# Side-chain replacements in a nanobody against a CinA domain protein

The target is a CinA C-terminal domain-containing protein from Aquificota.

Target sequence: MSTLLPFPCEEKIPEGKYVLRTFEIKEGQVKEKLKDLNYEILASLSGVDLTFEKEEEWKKAKEILSDYVYTDRPESLEETLGRILKEKGFTLSTAESCTAGMLSSRIVNVPGSSEYFVGGFVVYSNDLKVKYLCVSEDTLKKYGAVSWQTCLEMTVGLKSNLGTDCGIAITGIAGPGGTLTKPQGLTYIGIFVKDKLTVIKRIFKGSRNENRFLSTQTAIFYLLKLLKR

Starting nanobody, numbered sequentially along the chain: QVQLQESGGGLVQAGGSLRLSCAASGSTSNIRYDGWYRQAPGKEREFVAAILRNGDTLYADSVKGRFTISRDNAKNTVYLQMNSLKPEDTAVYYCAVAVSTGGYRRYWGQGTQVTVSS

All structures and effects described here are predictions from a structural model, and none has been verified by measurement.

## 1. Y33S/L58I

With the starting nanobody as the baseline, Y33S/L58I is expected to reduce affinity greatly. In the baseline, Y33 in CDR1 rests on target V156, while L58 in CDR2 nestles among target V156, K159, F192, D195 and L197. The variant has no reliable bound pose, so its contacts are unknown, and neither replacement can be blamed alone.

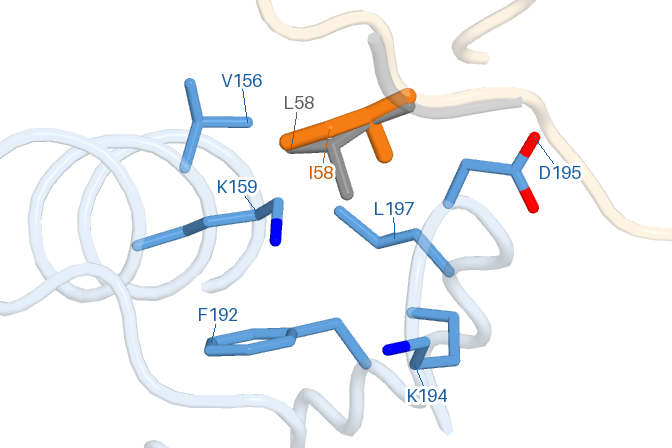
L58I near target V156, K159, F192 and L197, with the old side chain in gray, the new one in orange and target residues in blue. These views use one predicted model apiece and draw its polar contacts as dashes; the text counts only contacts that most of the models share.

## 2. Y33W

Predicted binding is essentially unchanged by Y33W. Tryptophan lies against target V156 as tyrosine does, suggesting that either aromatic side chain can cover this nonpolar spot on a helix. The starting design remains the baseline.

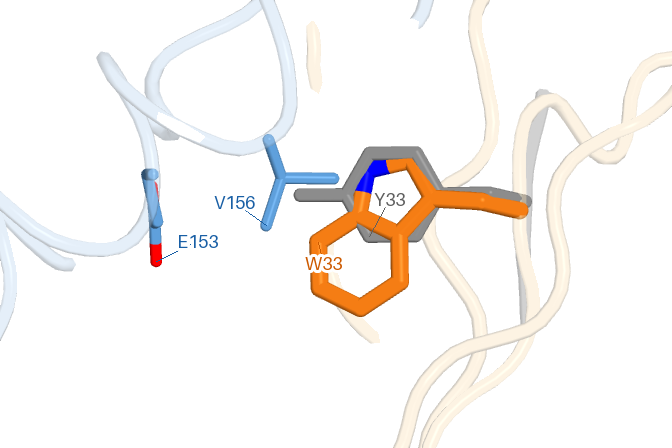
Y33W beside target E153 and V156.

## 3. A98I/R105Y

The CDR3 pair A98I/R105Y is expected to enhance affinity. Binder A98 has no stable contact, whereas I98 brushes target C134 and S136. Binder R105 only grazes S136, whereas Y105 packs against target E137. In CDR1, R32 also gains packing on target C134 and a hydrogen bond to S160.

The broader contact plausibly explains the gain, though the share of each replacement is unknown. This variant becomes the baseline.

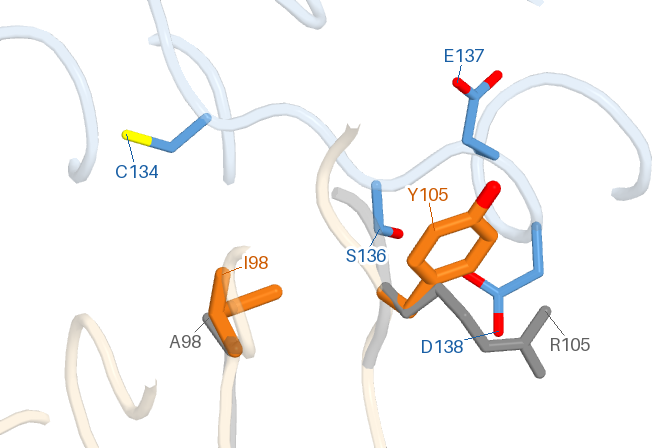
A98I/R105Y with target C134, S136, E137 and D138.

## 4. T57N/Y105N

A large predicted loss follows from T57N/Y105N. In CDR2, position 57 skims target D195 with either side chain. Binder N105, however, gives up tyrosine's packing on target E137 and only just reaches S136. Binder R32 also loses its hydrogen bond to target S160, and L58 its contact with target L197. Removing the ring is a plausible but unisolated cause, and neither replacement is kept.

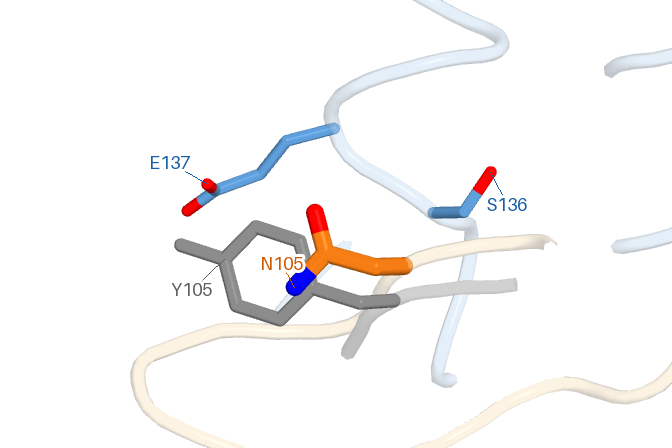
Y105N near target S136 and E137.

## 5. R32Q/Y33F

R32Q/Y33F is predicted to diminish binding sharply. In the baseline, R32 lies against target C134 and hydrogen-bonds to S160 and N161, while binder Y33 covers target V156. Neither Q32 nor F33 holds a stable contact, and binder D56 leaves target K159. New hydrogen bonds from binder Y105 and R106 to target E137 and T139, respectively, apparently cannot make up for the detachment of CDR1. The baseline stands.

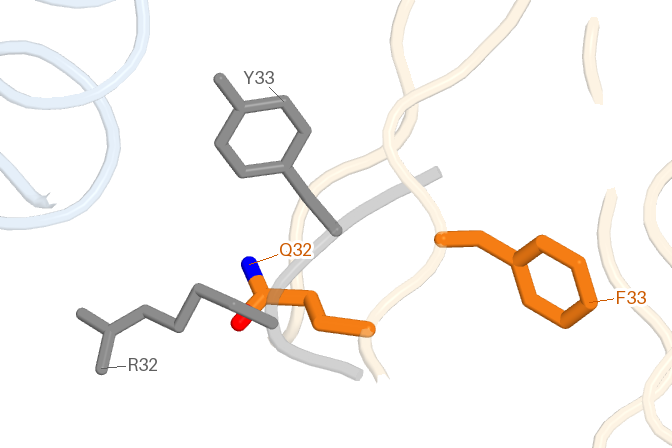
R32Q/Y33F, with the old binder laid onto the new pose and no target residue close enough to draw.

## 6. R32N

R32N alone is expected to hurt binding. Asparagine retains only a glancing contact with target C134 and lacks the hydrogen bonds to S160 and N161. Although polar, it is probably too short to reach these partners, so R32 stays.

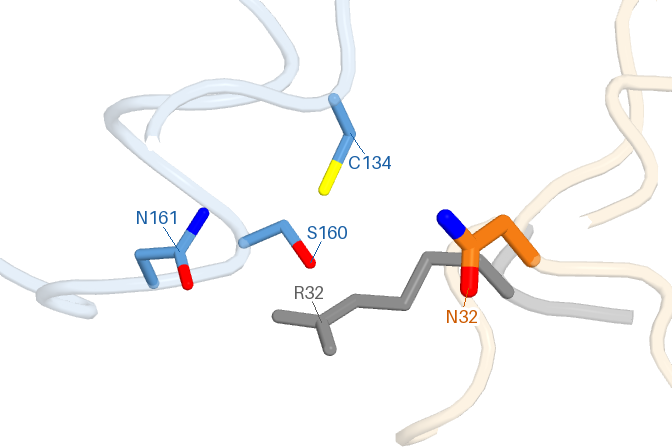
R32N with target C134, S160 and N161.

## 7. L58F

With L58F, predicted binding is greatly reduced. Binder L58 sits where the target helix bearing V156 and K159 meets strand residues F192 and L197. A rigid, larger ring may suit this junction less well, but the variant cannot be placed on the target with confidence. Leucine is retained.

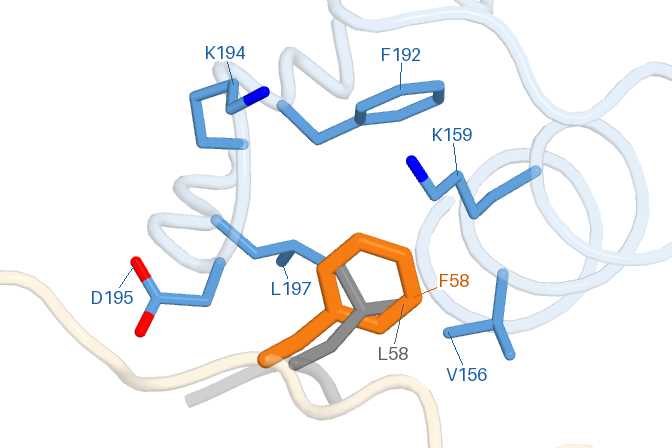
L58F among target V156, K159, F192, D195 and L197.

## 8. R32I/Y104R

The variant R32I/Y104R is expected to reduce affinity. Binder I32 still meets target C134, but its side chain cannot hydrogen-bond to S160 or N161. In CDR3, R104 preserves tyrosine's packing on target V130 and C134 and its backbone hydrogen bond with E137, and adds bonds to the backbone of V130 and K131. By analogy with variant 6, position 32 is the likelier source of the loss. Both replacements are dropped.

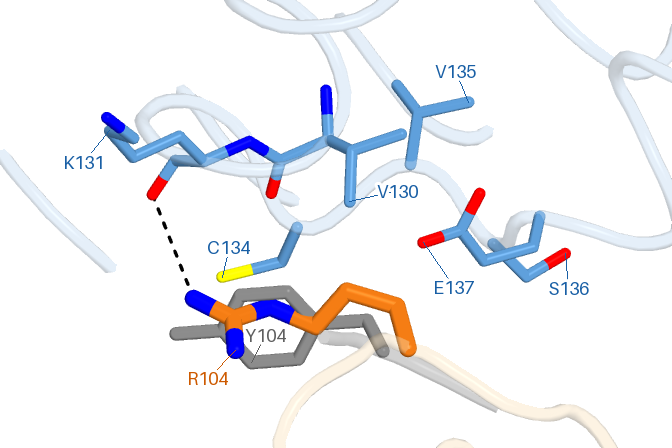
Y104R near target V130, K131, C134 and E137.

## 9. Y33R

Y33R brings a large predicted loss. Tyrosine's contact with target V156 gives way to a complex too uncertain to interpret. A flexible, charged side chain is presumably a poor substitute for a ring over this nonpolar residue, and the baseline keeps Y33.

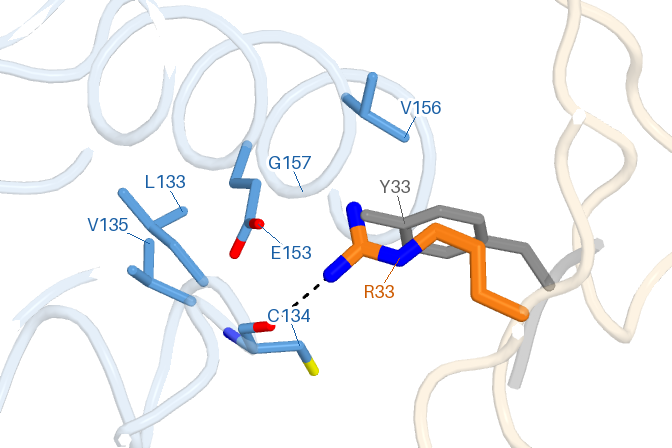
Y33R with target C134, V135, E153 and V156.

## 10. L58N

The replacement L58N is expected to hurt binding severely. No dependable pose emerges. Asparagine is close to leucine in size, so the likely difficulty is burying a polar amide among target V156, F192 and L197. The baseline is unchanged.

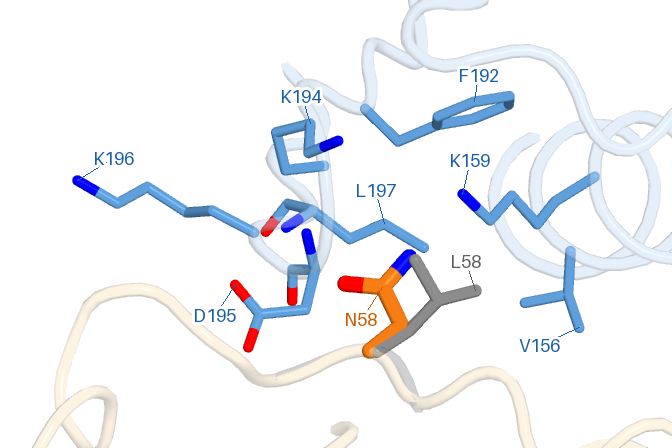
L58N, with the variant laid onto the earlier design's pose, near target V156, K159, F192 and L197.

## 11. R32W/I98Q

Predicted binding is reduced by R32W/I98Q. Binder W32 keeps the packing on target C134 but loses the hydrogen bonds to S160 and N161. Binder Q98 engages more closely than isoleucine, bonding to the target backbone at C134 and resting on S136. Binder Y37 and Y104 also gain contact with target W148 and S136, respectively. These additions may fail to offset the loss of arginine, and the variant is set aside.

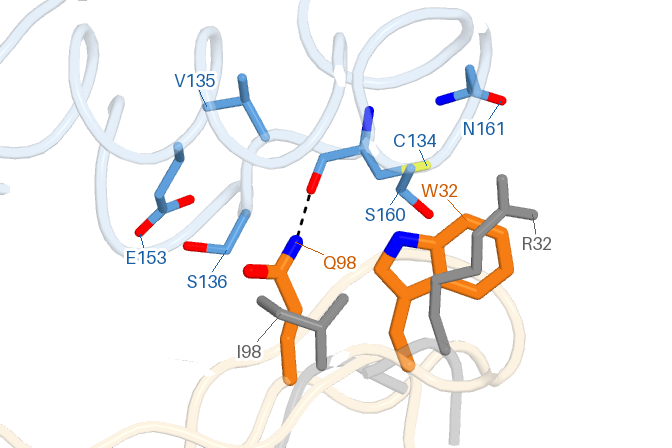
R32W/I98Q with target C134, S136, S160 and N161.

## 12. L58F/Y104T

L58F/Y104T is predicted to diminish binding greatly. Here F58 does settle against the same target residues as leucine, but binder F47 loses contact with target L197, and R32 its hydrogen bond to target S160. Binder T104 keeps the backbone bond with target E137, bonds to the backbone of V130 and lies along C134, V135 and S136.

These contacts do not readily explain so large a loss, although variant 7 suggests that L58F could suffice. Neither replacement is carried forward.

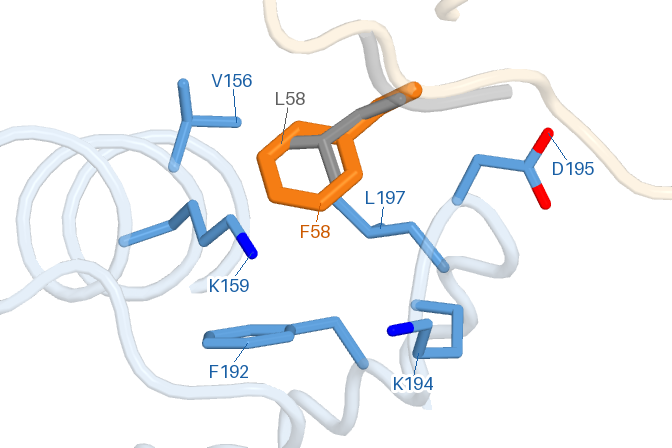
L58F beside target V156, K159, F192, D195 and L197.

## 13. Y33M/R106Y

For Y33M/R106Y, the predicted loss is large. Binder M33 still touches target V156, though without a flat ring. In CDR3, Y106 packs against target S136 and E153 but forfeits arginine's salt bridge to E153. Either replacement could be responsible, and the baseline stands.

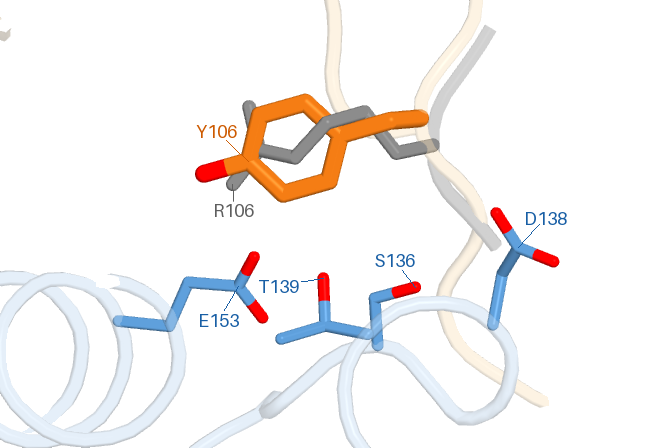
R106Y near target S136, D138, T139 and E153.

## 14. D34T/L58F

D34T/L58F is expected to reduce affinity sharply. In the baseline, D34 in CDR1 has no lasting contact with the target, and the variant yields no trustworthy pose. Because L58F alone behaves similarly, little can be learned about D34T. Both are discarded.

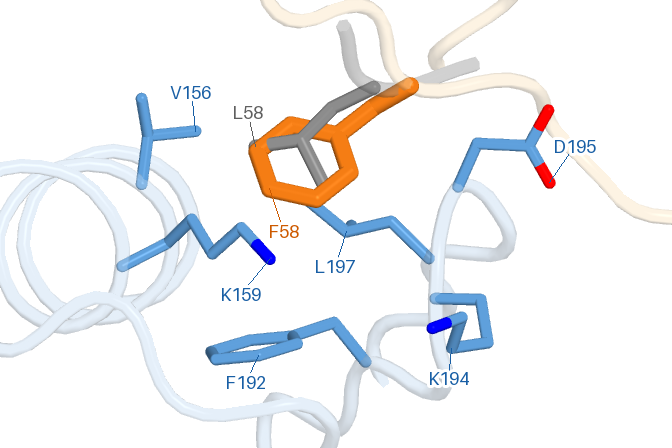
L58F with target V156, K159, F192, D195 and L197.

## 15. R106S

R106S is predicted to boost binding. The binder gives up arginine's packing and salt bridge with target E153, and S106 instead hydrogen-bonds to target D138 through both backbone and side chain. A small hydroxyl side chain may let CDR3 fit better against this acidic residue, while the salt bridge appears dispensable. This variant becomes the baseline.

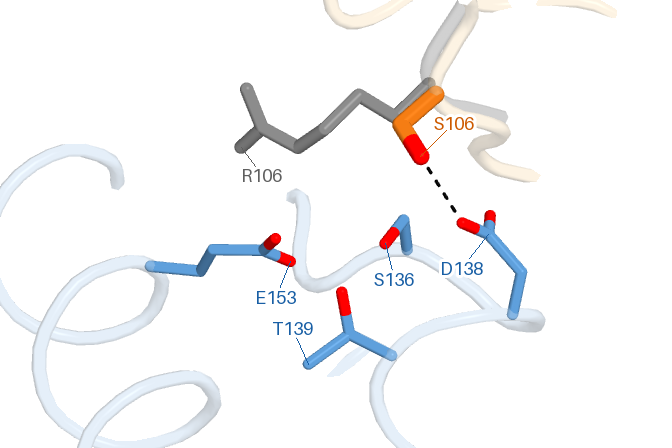
R106S near target S136, D138, T139 and E153.

## 16. Y33W/T101S

The pair Y33W/T101S is expected to help binding. Binder W33 keeps the contact with target V156 and extends onto E153, while position 101 in CDR3 makes no stable contact before or after. Y33W is neutral in variant 2, so the intervening removal of R106 may have freed E153 for the larger ring. An indirect effect of T101S cannot be excluded, however. Both replacements are kept.

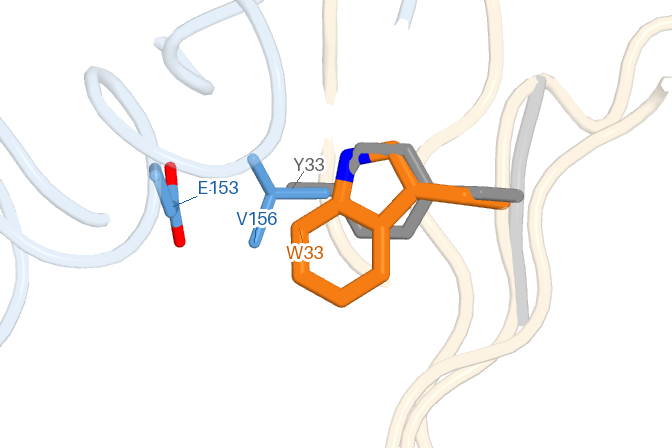
Y33W beside target E153 and V156.

## The resulting design

The best design overall is variant 16, which carries Y33W/A98I/T101S/R105Y/R106S. Its predicted binding is greatly improved over the start, and its interface is modelled with confidence.

Final sequence: QVQLQESGGGLVQAGGSLRLSCAASGSTSNIRWDGWYRQAPGKEREFVAAILRNGDTLYADSVKGRFTISRDNAKNTVYLQMNSLKPEDTAVYYCAVIVSSGGYYSYWGQGTQVTVSS

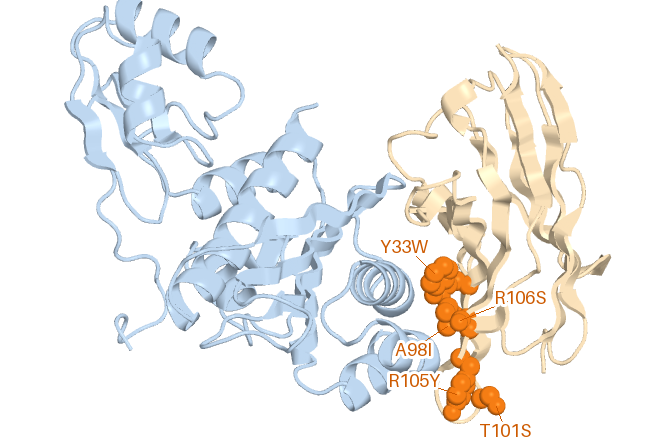
The final complex, with the target in pale blue, the binder in pale orange and side chains that differ from the start as orange spheres.

## What this target wants from a binder

The predictions favor leucine at binder position 58, against target V156, K159 and L197. Around it, the best design retains framework Y37 and F47 on the nonpolar surface formed by target W148, L152 and L197, and CDR2 L52 and D56 on target K159. Binder Y59 pairs its backbone with target D195 and L197, while D61 and K64 form salt bridges to target K196 and D195. These surrounding positions are never varied, so their preferences are unknown.

In CDR1, the predictions favor the reach and hydrogen bonding of arginine at 32, and tyrosine or tryptophan at 33 over target V156. In CDR3, position 104 holds a backbone bond to target E137, with tyrosine covering V130 and C134. Binder I98 and Y105 are favored as a pair, as is a small hydrogen-bond donor, serine, at 106 facing target D138.

The replacements most clearly disfavored are phenylalanine or asparagine at 58, arginine at 33 and asparagine at 32, each a predicted loss on its own. In these variants, extra contacts elsewhere never compensate for giving up binder R32 or L58.